Q: What surface does this minibinder cover on its target, the bacterial small ribosomal subunit protein bS16?

The target sequence is: MIKLRLRRMGKKRQPHYRIVAAEARWPRDGRFIEVIGYYNPRTDPYTLEVNVERARWWLEHGAQPTDTVRALLVRAGVLPPRQQNEAKRETAETAQPEA

The 94-residue starting binder is: GEAEDAYLRSLAILEDEDASEDRFRAVMERIRRGADEGIDEALLGAFARRSARSPENIEEAESLLRRLMERYADRPRLRRLFAAAFRRLRRLLQ

In silico complex, binder last:
């Protein structure tokens, strides 16, 4: 199974990450197939760069993002927001009691 | 903005195998303060998985989730979020 996951670049107290496609069973800091992006949480605002074409290709071919990568891809416009539409669904549910 | 940045940082910390105990505990403290700033199913799921790997913190994490369920008993969406995380943590301990 291919995952889209963060691979740590920095050491110690300076975490920043590459977003990579890799086999799920491979060590997180070992082999990877392709770099598809970069995330640096230490800048203000944070730095996020995503190769949108490659990210979409992997997703279309069954790659599974970790929760963190999914959130980053939503921010980059590659994926729609998660099912956090509970507020919208609650509004739709309360709109049900009509006539 | 700042809430989105904190959310992303928290997720990254919880999924980082090399994240320090100090960073994990900082995320726990953020969750303890309250759920109104970007706490969702993904964040709490990651917290449960990370807590299950932390023997020093596992009882504190479990107790925290239980207390948050009680604190937000009158907020059904939030109560469900903390309850799901609590059940996930207990399953991971089996």
């Amino acid at each position: 199974m291919i995952k889209l996951r963060l691979r740590r670049m920095g050491k110690k107290r300076q975490p920043h990450y590459r977003i990579v496609a890799a086999e799920a069973r491979w060590p997180r800091d070992g082999r990877f197939i392709e770099v598809i992006g970069y995330y640096n949480p230490r800048t203000d605002p944070y730095t996020l760069e995503v190769n949108v074409e490659r990210a979409r290709w992997w997703l279309e071919h069954g790659a599974q993002p970790t929760d963190t990568v999914r959130a980053l891809l939503v921010r980059a416009g590659v994926l729609p927001p998660r099912q956090q539409n509970e507020a919208k669904r609650e509004t739709a549910e309360t709109a049900q009691p009509e006539a | 903005g700042e809430a989105e940045d904190a959310y992303l940082r928290s997720l990254a910390i919880l999924e980082d195998e090399d994240a320090s105990e100090d960073r994990f505990r900082a995320v726990m403290e953020r969750i303890r303060r309250g759920a109104d700033e970007g706490i969702d199913e993904a964040l709490l799921g990651a917290f449960a998985r990370r807590s299950a790997r932390s023997p020093e913190n596992i009882e504190e994490a479990e107790s925290l989730l239980r207390r948050l369920m009680e604190r937000y008993a009158d907020r059904p969406r939030l109560r469900r979020l903390f309850a799901a995380a609590f059940r996930r943590l207990r399953r991971l301990l089996q």

A: Its first helix lies across the target's Tyr17, Pro41 and Tyr46 and a helix bearing Thr68, Ala71, Leu72 and Arg75. The following binder loop reaches target Arg8. Every structure and binding outcome here is computed rather than measured.

Q: Taking the start as the incumbent, the design to beat, is the Leu8Gly, Ala12Gly mutant worth synthesizing for tighter binding?

A: In the binder's first helix, Leu8 nestles among target Tyr46, Ala71 and Leu72, while Ala12 meets Tyr17. No, it is predicted to bind far worse, with no reliable placement. Glycine probably both strips away nonpolar contact and loosens the helix.

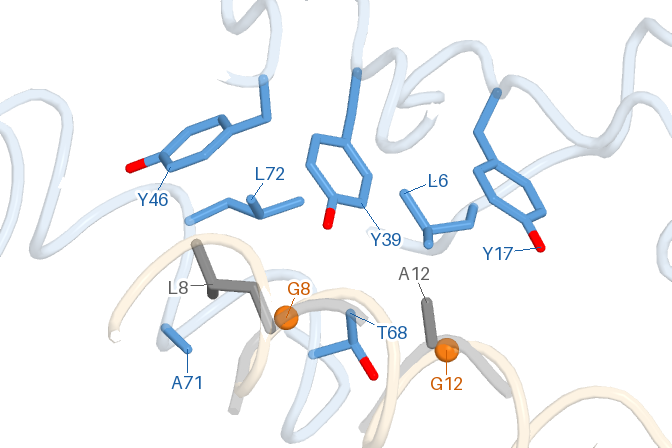
Leu8Gly and Ala12Gly are overlaid on the incumbent's pose, with old side chains gray, new ones orange, and target residues, including Tyr17, Tyr46 and Leu72, blue. Each close-up shows one of several predicted models, with close polar atoms joined by dashes; only those that persist from model to model count as bonds in the text.

Q: What do Glu4Ala and Glu15Asn do to the strength of the complex?

A: Binder Glu4 forms a salt bridge with target Arg75, and Glu15 hydrogen-bonds to target Thr66, Thr68 and the backbone of Asp67 and Thr68. The edits greatly weaken the modelled complex, leaving its geometry uncertain. Alanine cannot pair with arginine, and asparagine may be too short for that network.

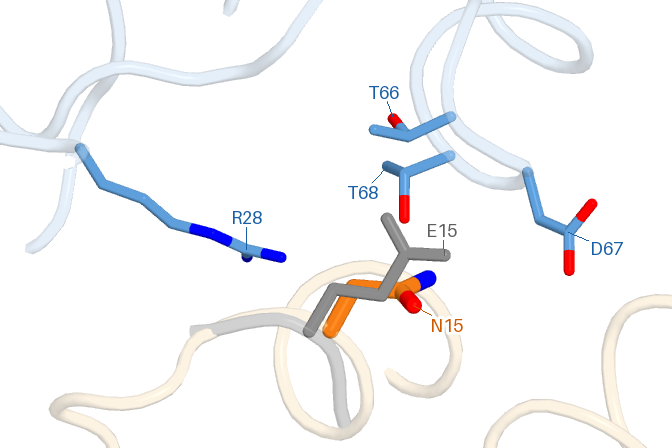
Glu15Asn is overlaid near target Arg28, Thr66, Asp67 and Thr68.

Q: How would binding shift with Leu11Gly and Glu15Arg?

A: Binder Leu11 rests against target Asp67 and Thr68, where Glu15 makes its hydrogen bonds. Binding would be expected to weaken sharply. No clear arrangement emerges, but glycine presumably leaves a gap, and arginine cannot accept hydrogen bonds as glutamate does.

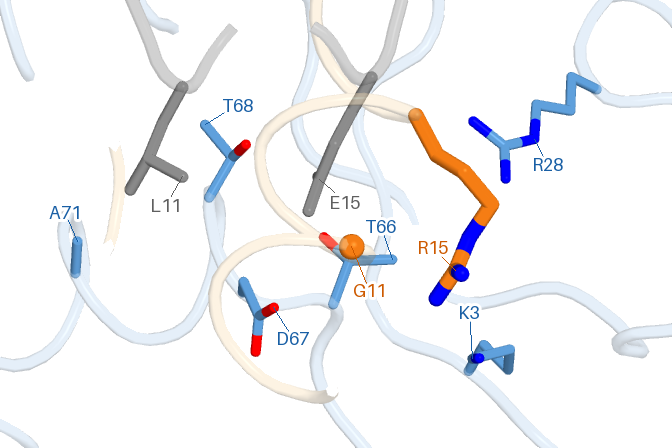
Leu11Gly and Glu15Arg are overlaid beside target Thr66, Asp67 and Thr68.

Q: Is a mutant with Ala3Glu and Arg77Asn worth making?

A: Neither Ala3, in the binder's first helix, nor Arg77, in its fifth, touches the target consistently. No, it is predicted to bind worse, and its placement is uncertain. The contacts don't explain this.

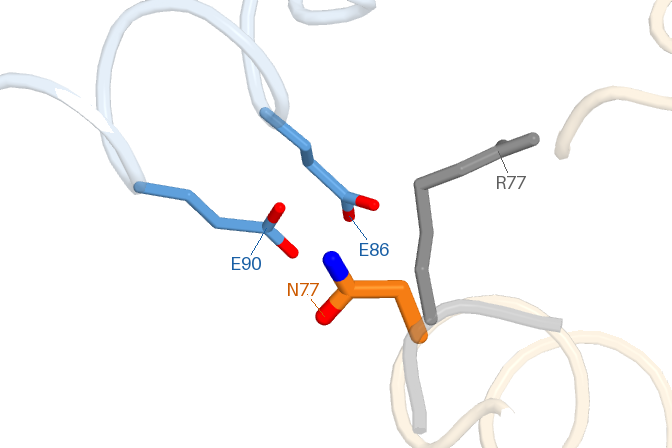
Arg77Asn is overlaid with target Glu86 and Glu90 in view.

Q: What do Asp18Lys and Arg23Met do to the complex?

A: The binder's loop residue Asp18 hydrogen-bonds through its backbone to target Arg8 and lies near Asp29; Arg23, in the second helix, lies near target Arg42. The edits weaken predicted binding greatly, with no dependable pose. Both remove a like-charge pairing, but lysine may introduce another with target Arg8.

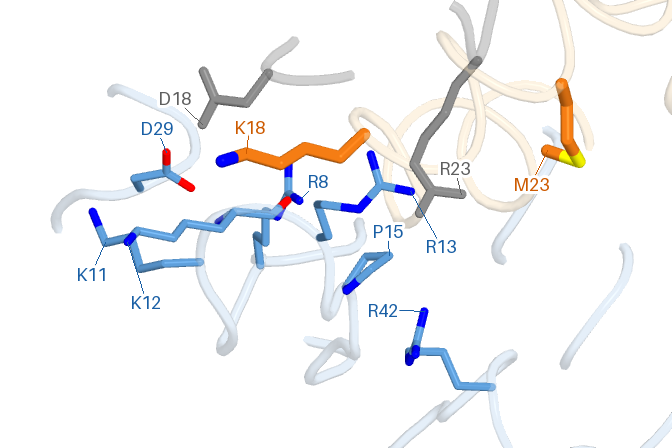
Asp18Lys and Arg23Met are overlaid near target Arg8, Asp29 and Arg42.

Q: How would binding shift if the binder took on Glu4Asp and Ala12Gln?

A: Binder Glu4 leans on and pairs with target Arg75, and Ala12 touches target Tyr17. Binding is predicted to strengthen, making this mutant the incumbent. Asp4 keeps the salt bridge and hydrogen-bonds to target Tyr46, while Gln12 both touches and hydrogen-bonds to Tyr17. The binder shifts, its Glu15 trading a hydrogen bond to target Thr66 for contact with Asp67. The new bonds may help, though neither edit can be credited alone.

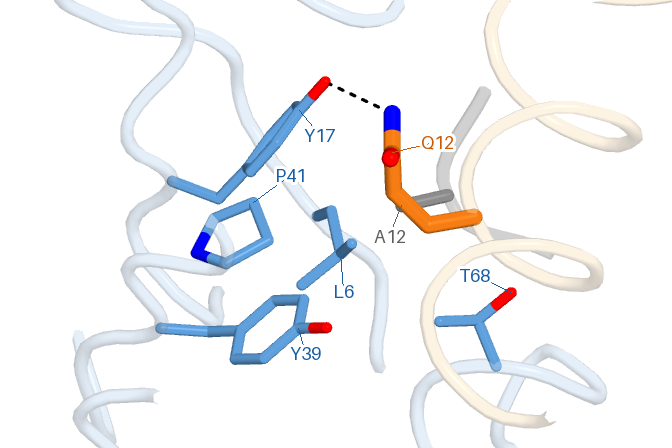
Ala12Gln is shown among target Leu6, Tyr17 and Tyr39.

Q: Would adding Asp4Glu and Asp18Glu be worth a synthesis?

A: Binder Asp4 engages target Tyr46 and Arg75, and Asp18 now forms a salt bridge with target Arg28. No, expected binding is far worse. In a shifted pose, Glu4 retains both partners, but Glu18 loses Arg28 and remains near the target's negative Asp29. That suggests position 18 is the trouble, without isolating it.

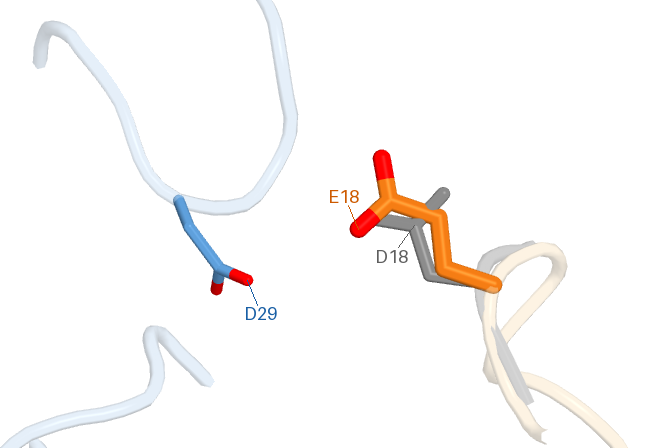
Asp18Glu appears near target Asp29, with the incumbent laid onto the new pose.

Q: What happens to the complex with Leu11Phe and Asp18Ala?

A: Binder Leu11 sits against target Asp67 and Thr68, and Asp18 pairs with target Arg28. The complex is computed to be much weaker, with no trustworthy geometry. The ring may be too bulky there, and alanine gives up the loop's charge pair.

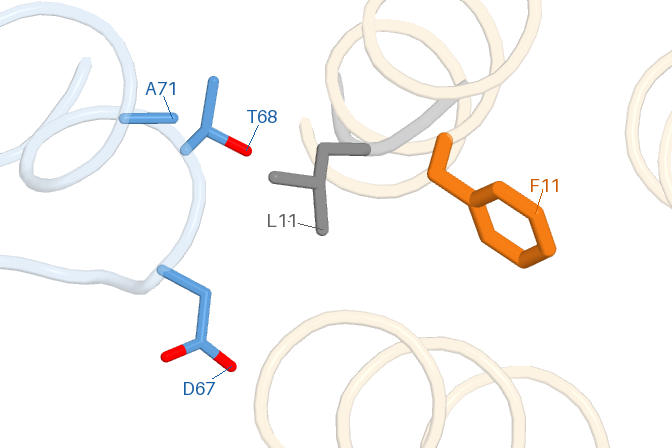
Leu11Phe is overlaid beside target Asp67, Thr68 and Ala71.

Q: How would binding respond to Asp16Asn and Glu17Pro?

A: In the binder's loop, Asp16 forms salt bridges with target Arg8 and Arg28 and hydrogen-bonds to Tyr17, while Glu17 only grazes Arg28. Modelled binding falls steeply, and the pose is unresolved. Neutralizing the aspartate plausibly costs attraction, and proline may distort the loop.

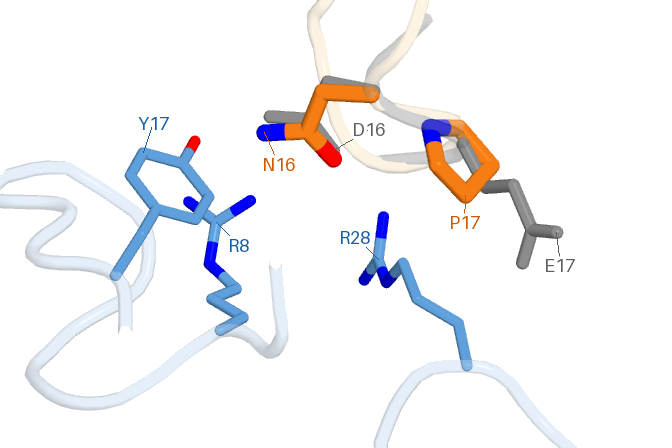
Asp16Asn and Glu17Pro are overlaid near target Arg8, Tyr17 and Arg28.

Q: Is the Arg23Pro, Arg77Met mutant worth synthesizing?

A: Binder Arg23 is near target Arg42, and Arg77 just brushes target Glu90, Glu93 and Ala95. No, its computed binding is far worse. There is no reliable structure to inspect, but proline, lacking a backbone amide hydrogen, could disturb the second helix.

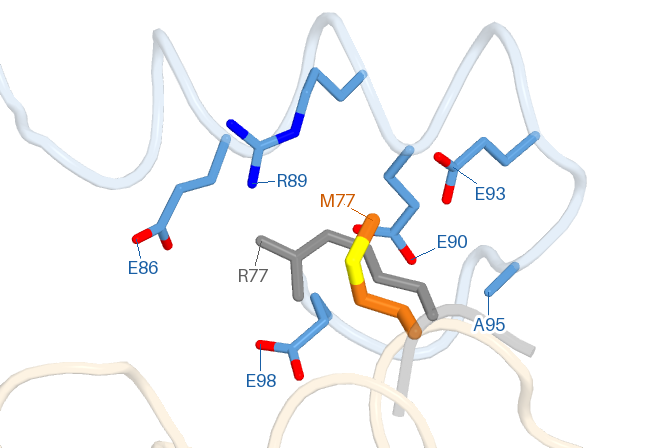
Arg77Met is overlaid near target Glu90, Glu93 and Ala95.

Q: What do Leu8Phe and Asp16Asn do to binding strength?

A: Binder Leu8 fits among target Tyr46, Ala71, Leu72 and Arg75, while Asp16 holds target Arg8, Arg28 and Tyr17. Predicted strength drops greatly, with no settled pose. Phenylalanine may crowd the patch, though Asp16Asn, shared with an earlier losing mutant, could be enough itself.

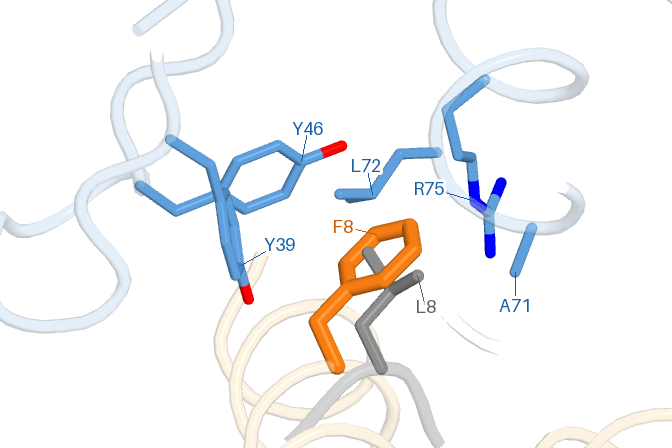
Leu8Phe is shown with target Tyr46, Ala71, Leu72 and Arg75.

Q: How would binding shift with Asp5Ala and Gln12Ala?

A: Binder Asp5 lies against target Tyr46, and Gln12 hydrogen-bonds to target Tyr17. Binding would be expected to strengthen, so this becomes the incumbent. Ala5 still meets Tyr46, while Ala12 only skims target Leu6, Tyr17, Tyr39 and Thr68. As the pose moves, binder Tyr7 reaches target Arg75 and Glu2 approaches target Asp44. Target Arg28 loses its salt bridges to Asp16 and Asp18 but bonds to the binder's Glu15 backbone. Glutamine at 12 is evidently dispensable, and a neutral position 5 may suit the tyrosine ring better.

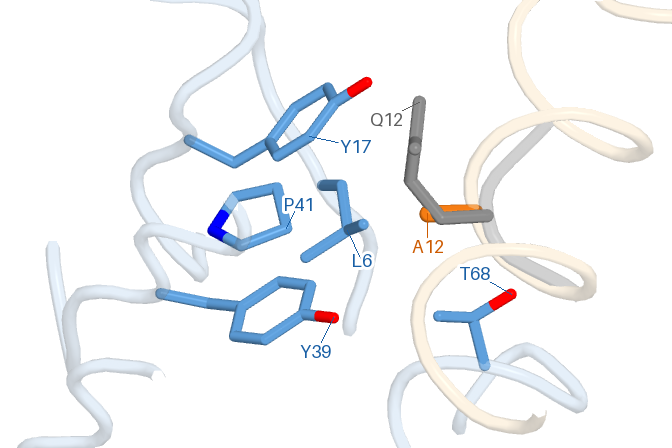
Gln12Ala is shown among target Leu6, Tyr17, Tyr39 and Thr68.

Q: Is it worth making a mutant with Glu2Arg and Asp4Ile?

A: Binder Glu2 sits near the like-charged target Asp44, and Asp4 pairs with target Arg75. No, predicted binding is far worse and the placement unclear. Losing that salt bridge may outweigh any relief of repulsion.

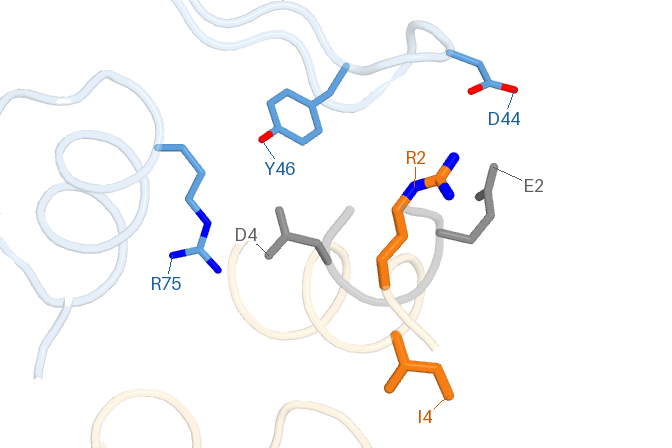
Glu2Arg and Asp4Ile are overlaid near target Asp44, Tyr46 and Arg75.

Q: What do Leu8Pro and Leu11Ala do to the complex?

A: Binder Leu8 fills the patch around target Tyr46 and Leu72, and Leu11 covers target Asp67 and Thr68. The edits severely weaken the modelled complex, and no convincing pose remains. Proline probably disrupts the main contact helix, while alanine covers less surface.

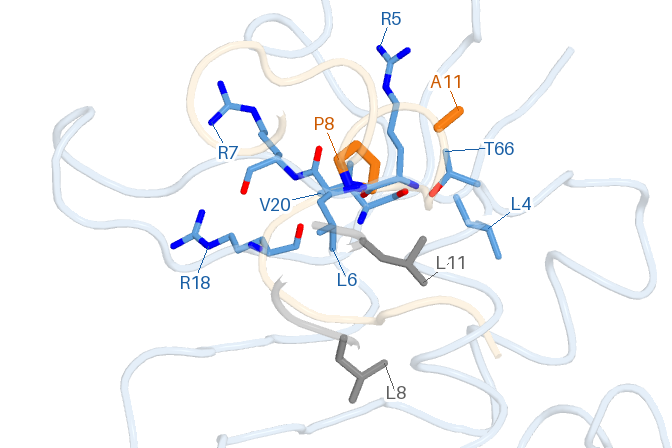
Leu8Pro and Leu11Ala are overlaid with target Arg5, Leu6 and Thr66 in view.

Q: How would binding change if the binder took on Arg23Phe and Pro76Lys?

A: Binder Arg23 makes only glancing contact with target Pro15, and Pro76, in the fifth helix, has no consistent partner. Predicted binding strengthens, and this mutant takes over as incumbent. Phe23 lies against target Arg13 and Pro15, while Lys76 remains unengaged. The pose shifts, bringing binder Ala12 onto target Tyr39 and Glu15 onto target Leu6, with a hydrogen bond to its backbone. Binder Glu2, Tyr7 and Leu11 part from target Asp44, Arg75 and Asp67, respectively. Packing by the ring is the likeliest explanation, though Lys76 could help indirectly.

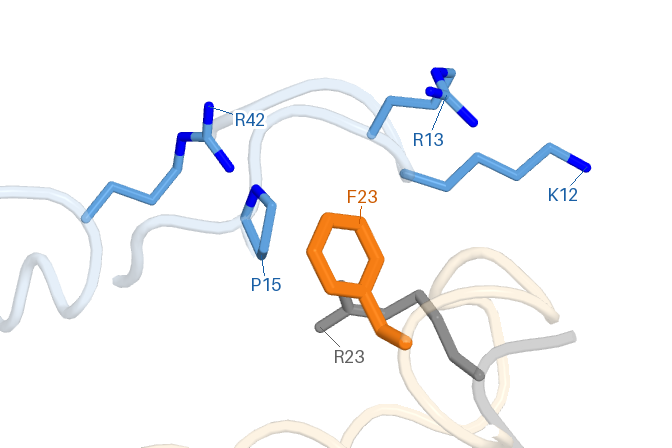
Arg23Phe is shown with target Lys12, Arg13, Pro15 and Arg42.

Q: Is the Ala19Asp, Phe23Trp mutant worth synthesizing?

A: The binder's loop residue Ala19 lightly touches target Lys12, and Phe23 rests on target Arg13 and Pro15. No, it is expected to bind far worse, with no credible placement. Tryptophan may be too large, or aspartate may unsettle an already acidic loop.

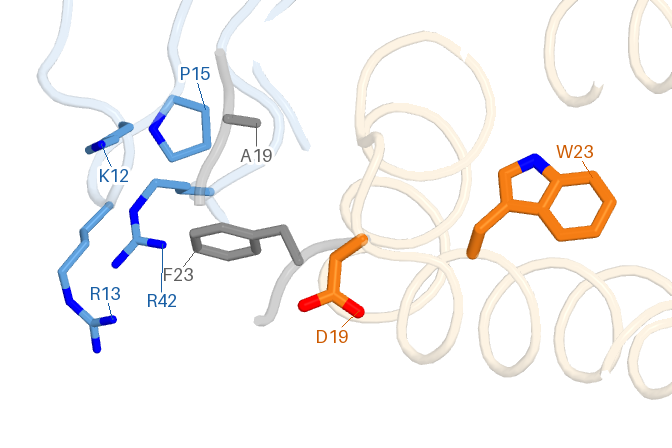
Ala19Asp and Phe23Trp are overlaid near target Lys12, Arg13 and Pro15.

Q: Which design ranks highest overall?

A: The one carrying Glu4Asp, Asp5Ala, Arg23Phe and Pro76Lys, with position 12 back at alanine. It is predicted to bind far better than the start, through a confidently modelled interface.

Its sequence is: GEADAAYLRSLAILEDEDASEDFFRAVMERIRRGADEGIDEALLGAFARRSARSPENIEEAESLLRRLMERYADRKRLRRLFAAAFRRLRRLLQ

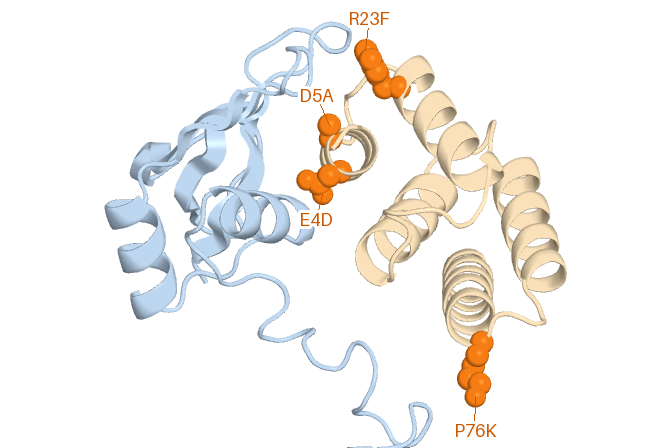
The whole final complex shows the target in pale blue and the binder in pale orange, with side chains that differ from the start as orange spheres.

Q: What does this target want from a binder?

A: The predictions favor an intact first helix with modestly sized nonpolar residues: Ala5 on target Tyr46, Leu8 among Tyr46, Ala71, Leu72 and Arg75, Leu11 on Thr68, and Ala12 on Tyr17 and Tyr39, although glutamine is also accommodated at 12. Around these they favor acids, with binder Asp4 pairing with target Arg75, Glu15 bonding to Thr66, Thr68 and the Leu6 backbone, and Asp16 engaging Arg8 and Tyr17. Further along, binder Phe23 covers target Arg13 and Pro15, supported by a salt bridge from Asp22 to Arg13 and a backbone bond from Ser20 to target Lys12.

They disfavor glycine or proline in the contact helices, larger rings at binder positions 8, 11 and 23, loss of the acids at 4, 15 and 16, and replacement of Asp18. Because the edits all come in pairs, each single-position preference remains an inference.